Designing a minibinder against ribosomal protein uL11

A leucine on a loop of the target, touched by five side chains of the starting binder, is the most distinctive residue of this site. The target is large ribosomal subunit protein uL11 from Candidatus Parvarchaeota, and the binder is a 94-residue minibinder. All structures and binding outcomes here are computed, not measured.

Target sequence: MKVKVKLIIEGGKATPAPPLGPKITQLGLKSPEVVKKINDATKDYEGLKVPVEIEVDKQTKEYSVKVYSPPTSQLLIKAAKLEKGFGDRKESASISFDMVKEIAKQKLPNSLAKTEQGVINEILGSCVSMGLKVDGKDPREFIKKQG

Starting binder sequence: SFTYELSIRAYEAKGERWLEIRLVIRLSGRRFVYVKRGTVDRSIEEIVDYLVRELDMLVMMIYDEVGLEIPDLDEELVEEFRRRARERLEAVLR

Predicted starting complex, target first:
């Protein structure tokens, strides 16, 4: 019989403290081991809320950790803050095209497009939707036809 | 429990066909608006599977935001979501 536990953690910063540790222990698993596995799997998402699912076979105690990629909008908001340093988010927020490419690489496994250029175009579309500029320009200027 | 609204449109831009997918989720007075735009690179069933995963993720996030225990999605709800997603995709794609 398999049991699922769904939770939100801060990327790379899960701890064995409540509420996570007791839930892991109730599943019959060793809290420090599972916490380490979660942190290893979510290290690229520091500063973000990351949805995670733990599935356990109650008989064998074998388990897996499924990590959900945070929404593109959250990745872009984080990038815009890092790129601009301190500033007013509501006015003329901008990110670099290099950051768009980095986010595209992170999202490639969980995207509509199958190619890196296609995912770049998806991220640029999200920038348009959010009113976020790229290198200070309209994000649509960076869209390229994929093969 | 939560409610959702799903809408899908297709349009052309830069010589390619695009989808715009909007998913609005409401729970306990909170509202998440998810908008995804992308080119049509996948089959309808692949896109439906992707959207179910996105729904699951968004439901986890809105339940966490309001401080409620995150549920498993009901099988009947998921099957209805798949049906609605497939229907909308078929209406806008060839």
């Amino acid at each position: 019989m398999k049991v699922k536990v769904k939770l939100i953690i801060e990327g790379g910063k899960a701890t064995p403290a409540p509420p996570l540790g007791p839930k892991i222990t109730q599943l019959g698993l060793k809290s420090p081991e599972v916490v380490k596995k979660i942190n290893d799997a979510t290290k690229d998402y520091e500063g973000l809320k990351v949805p995670v699912e733990i599935e356990v076979d109650k008989q064998t105690k074998e388990y897996s950790v499924k990590v959900y990629s945070p929404p593109t909008s959250q990745l872009l908001i984080k990038a815009a803050k890092l790129e601009k340093g301190f500033g007013d988010r509501k006015e003329s927020a901008s990110i670099s095209f290099d950051m768009v490419k980095e986010i595209a690489k992170q999202k490639l496994p969980n995207s509509l497009a199958k190619t890196e250029q296609g995912v770049i175009n998806e991220i640029l579309g999200s920038c348009v939707s959010m009113g976020l500029k790229v290198d200070g320009k309209d994000p649509r200027e960076f869209i390229k036809k994929q093969g | 429990s939560f409610t959702y609204e799903l809408s899908i449109r297709a349009y052309e831009a830069k010589g390619e066909r695009w989808l715009e997918i909007r998913l609005v989720i409401r729970l306990s007075g909170r509202r998440f608006v998810y908008v995804k735009r992308g080119t049509v690179d996948r089959s309808i069933e692949e896109i439906v599977d992707y959207l179910v995963r996105e729904l699951d993720m968004l439901v986890m996030m809105i339940y966490d935001e309001v401080g409620l225990e995150i549920p498993d999605l009901d099988e009947e709800l998921v099957e209805e979501f798949r049906r609605r997603a497939r229907e909308r995709l078929e209406a806008v794609l060839r």

That leucine is target L112. The binder's strands, a loop and part of its helix gather around it, while the helix continues across target Y68, P71, P51 and I8. Each design places mutations in the best design so far, initially the starting binder.

The first design is K36→E + D41→P. Binder K36, on a strand, touches target L112 and forms a salt bridge with E122, while loop residue D41 touches target A113 and hydrogen-bonds to Q146 and the K114 backbone. The modelled interaction gets weaker. The glutamate puts a negative charge beside target E122, and the proline keeps only the A113 contact. Either the repulsion or the lost bonds could be responsible.

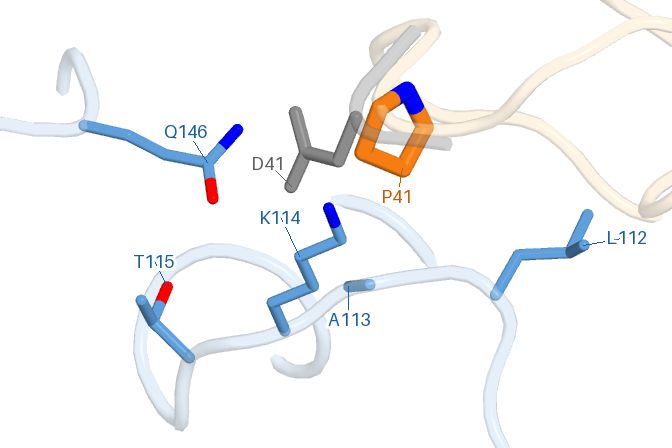
D41→P near target A113, K114 and Q146, with the old side chain gray, the new one orange and target residues blue. Here and below, any dashes link polar atoms that lie close in one sampled model; the text counts only contacts that most of the models share.

Y50→W + R53→I changes the binder helix, where Y50 lies against target N110, S111 and L112, and R53 only grazes target K66, Y68 and N110. The predicted effect is about neutral, and neither is kept. Tryptophan trades the S111 contact for a hydrogen bond to the N110 backbone, and isoleucine meets Y68, apparently for little net gain.

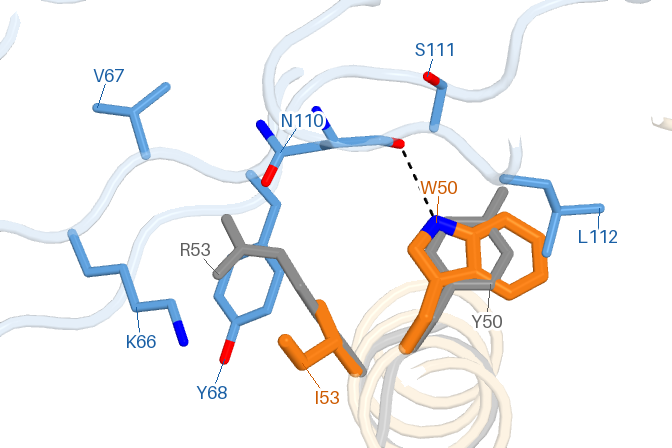
Y50→W + R53→I beside target Y68, N110, S111 and L112.

In K36→E + R53→Q + M57→L, the lysine paired with target E122 and the loosely engaged arginine change along with helix residue M57, which rests on target Y68 and P71. The calculation strongly disfavors this design. Glutamine touches Y68, leucine meets target P51 and Y68, and binder D56 loses its hydrogen bond to Y68. Glutamate again faces E122, making repulsion a likely contributor, though no mutation is isolated.

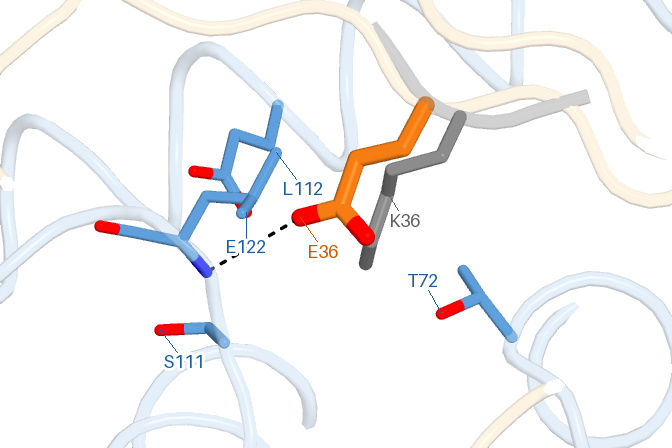
K36→E among target T72, L112 and E122.

E16→G + R53→Y replaces a loop glutamate that touches target K145 and bonds to the Q146 backbone, plus the arginine skimming target Y68. The pair is expected to help and becomes the best design so far. Glycine makes no lasting contact, whereas tyrosine lies against target K66, Y68 and N110 and hydrogen-bonds to the S69 backbone. The ring plausibly fills underused space, although the glycine may also contribute.

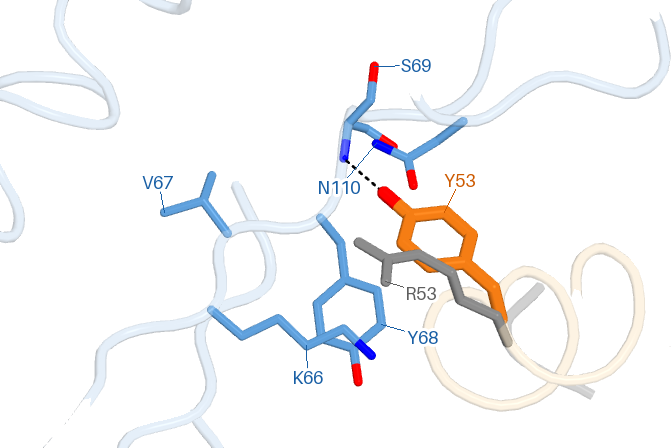
R53→Y with target K66, Y68, S69 and N110.

G16→L puts a side chain back where the new glycine has no steady partner. The modelled interaction hardly changes, so glycine stays. Leucine reaches target K145, which suggests that this contact near the end of the target chain is worth little.

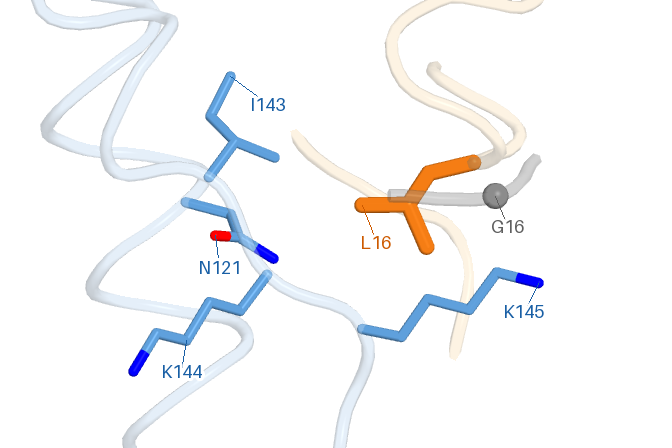
G16→L near target I143, K144 and K145.

Y50→W, now alone, enlarges the ring lying on target N110, S111 and L112. The calculation has no clear preference, and tyrosine is retained. Tryptophan touches S111 and L112 and bonds to the N110 backbone, so either aromatic residue seems able to cover this loop.

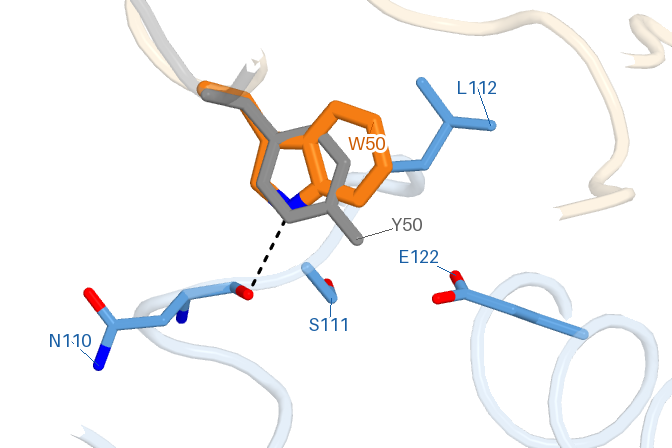
Y50→W beside target N110, S111 and L112.

The next design is Y53→W + M60→L. Binder Y53 touches target K66, Y68 and N110 and bonds to S69, while M60, further along the helix, covers target K6, P51, V52 and Y68. The predicted effect is negative. Tryptophan loses K66 and the S69 bond, and leucine loses V52. The missing tyrosine hydroxyl may matter, but so may leucine's shorter reach.

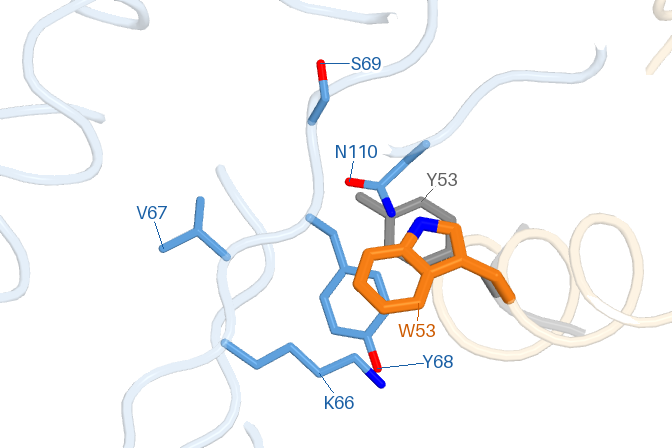
Y53→W with target K66, Y68, S69 and N110.

V40→T + M61→F alters a loop valine that brushes target Q146 and a helix methionine on target P51 and P71. It is expected neither to help nor to hurt, and is set aside. Threonine bonds to the target L112 backbone, and phenylalanine adds contacts with target I8 and K49. Binder D41 and R42 each lose a hydrogen bond, however, perhaps cancelling the gains.

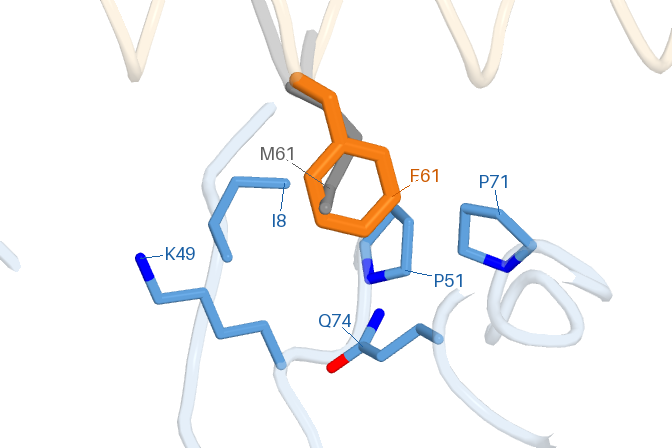
M61→F among target I8, K49, P51 and P71.

M57→Q + P71→Y replaces the methionine lying on target P51, Y68 and P71, and the binder's own P71, a loop residue that scarcely reaches target K6. This pair is expected to hurt. The tyrosine remains just as detached, while glutamine keeps Y68 and bonds to the target S69 backbone but leaves both prolines. A polar amide probably suits this nonpolar patch poorly.

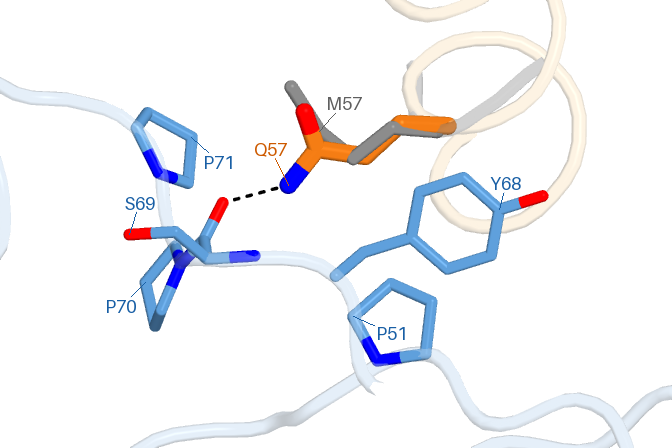
M57→Q near target P51, Y68, S69 and P71.

M57→V shortens the same methionine over target P51, Y68 and P71. The modelled interaction gets stronger, and valine is carried forward. It keeps Y68 and P71 but gives up P51, and binder K36 regains contact with target L112. The contacts do not readily explain the gain, though a compact nonpolar side chain may fit more easily here.

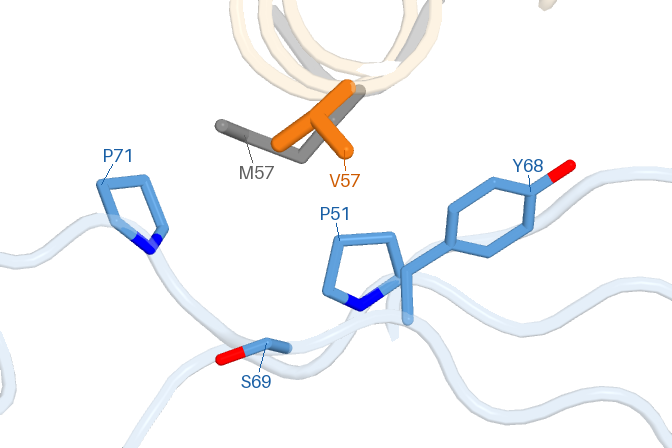
M57→V beside target P51, Y68 and P71.

D64→H + V66→L + D72→V covers part of the helix and the following loop. Binder D64 touches target I8 and forms a salt bridge with K49, V66 has no steady contact, and D72 pairs with target K6. The calculation favors the combination, and all three join the best design so far. Histidine keeps I8, leucine stays off the interface, and valine lies against target K4 and K6. Both salt bridges are gone, so packing on the lysines' hydrocarbon stems may compensate, but the credit cannot be assigned to one mutation.

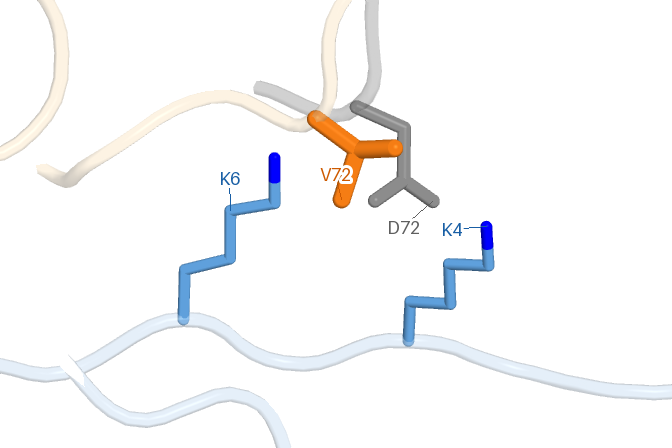
D72→V with target K4 and K6.

K36→W replaces the strand lysine, which now hydrogen-bonds to target T72 as well as pairing with E122. The predicted effect is negative. Tryptophan touches target L112 and E122 and even hydrogen-bonds to the latter, but the salt bridge and T72 bond disappear. Together with both glutamate designs, this suggests that a positive charge belongs here.

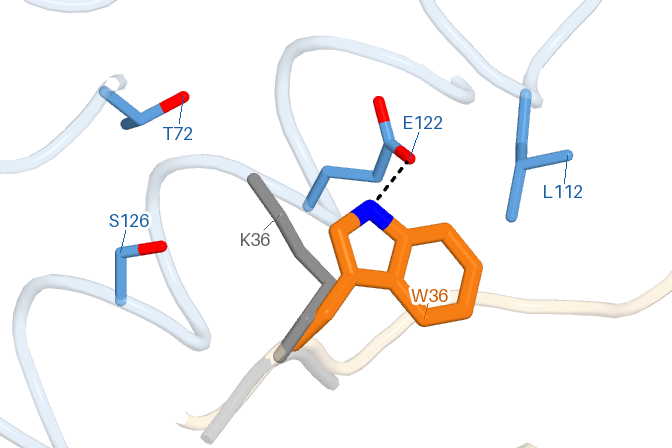
K36→W among target T72, L112 and E122.

K14→M + R42→F + Y50→S changes two loop residues and one in the helix. K14 bonds to the backbone of target R140 and E141, R42 bonds to that of target S111 and A113, and Y50 covers target N110 through L112. The design is disfavored by the calculation. Methionine touches only R140, phenylalanine lies along target L112 to K114 without hydrogen bonds, and serine reaches only L112. Lost backbone bonds and lost aromatic cover are both plausible causes.

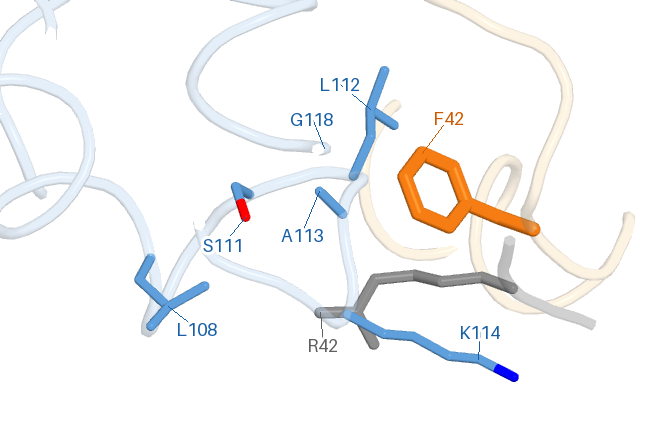
R42→F beside target S111, L112, A113 and K114.

G38→H adds a side chain to a strand glycine in glancing contact with target L112 and E122. The modelled interaction weakens. Histidine touches both and bonds to E122, but binder I21 loses L112, K36 loses its bond to target T72, and K14 its bond to target R140. The added bulk probably displaces existing contacts.

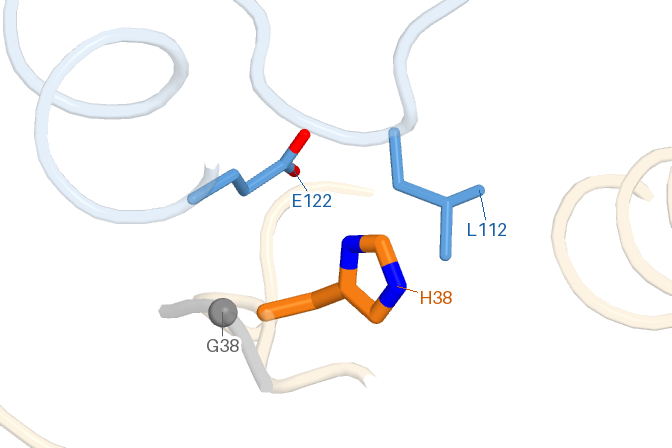
G38→H with target L112 and E122.

V57→L + H64→D enlarges the valine on target Y68 and P71 and restores aspartate where histidine touches target I8. Together they are expected to hurt. Leucine adds target P51 and aspartate recovers the salt bridge with target K49, while binder M61 loses I8. Those contacts leave the result largely unexplained, and either mutation could be responsible.

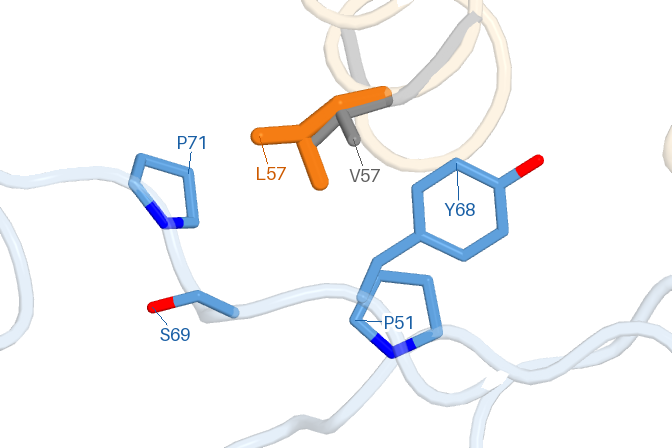
V57→L near target P51, Y68 and P71.

The best design overall carries E16→G + R53→Y + M57→V + D64→H + V66→L + D72→V. The calculation favors it by a large margin over the start and predicts its interface with confidence.

Final binder sequence: SFTYELSIRAYEAKGGRWLEIRLVIRLSGRRFVYVKRGTVDRSIEEIVDYLVYELDVLVMMIYHELGLEIPVLDEELVEEFRRRARERLEAVLR

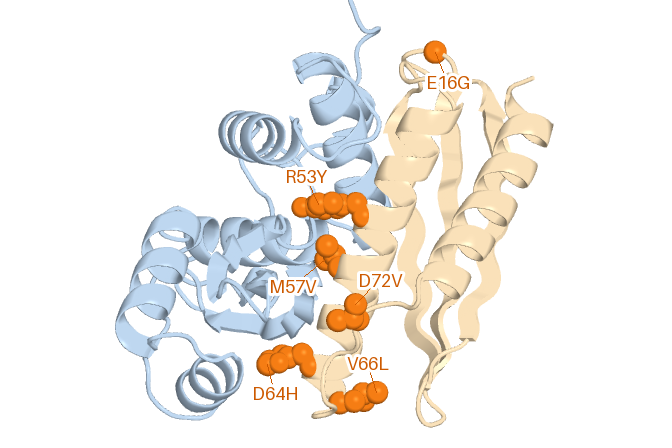
The whole final complex, with the target pale blue, the binder pale orange and side chains that differ from the start as orange spheres.

The predictions favor a binder that surrounds the target L112 loop, with nonpolar I21, an aromatic residue at position 50, and R42 bonding to the loop's backbone. Nearby they favor lysine at binder position 36, facing target E122 and T72, and glycine at 38. Along the binder helix, the preferred pattern is tyrosine at 53 against target Y68, S69 and N110, a compact valine at 57, and nonpolar side chains at 60 and 61. Binder H64, L66 and V72 are favored as a group.

The changes to avoid, by these predictions, are an acid or a bulky neutral ring at binder position 36, added bulk at 38 and, less certainly, glutamine or leucine at 57 or removal of the backbone-bonding side chains at 14, 41 and 42. An extra contact or salt bridge does not by itself make the modelled interaction stronger.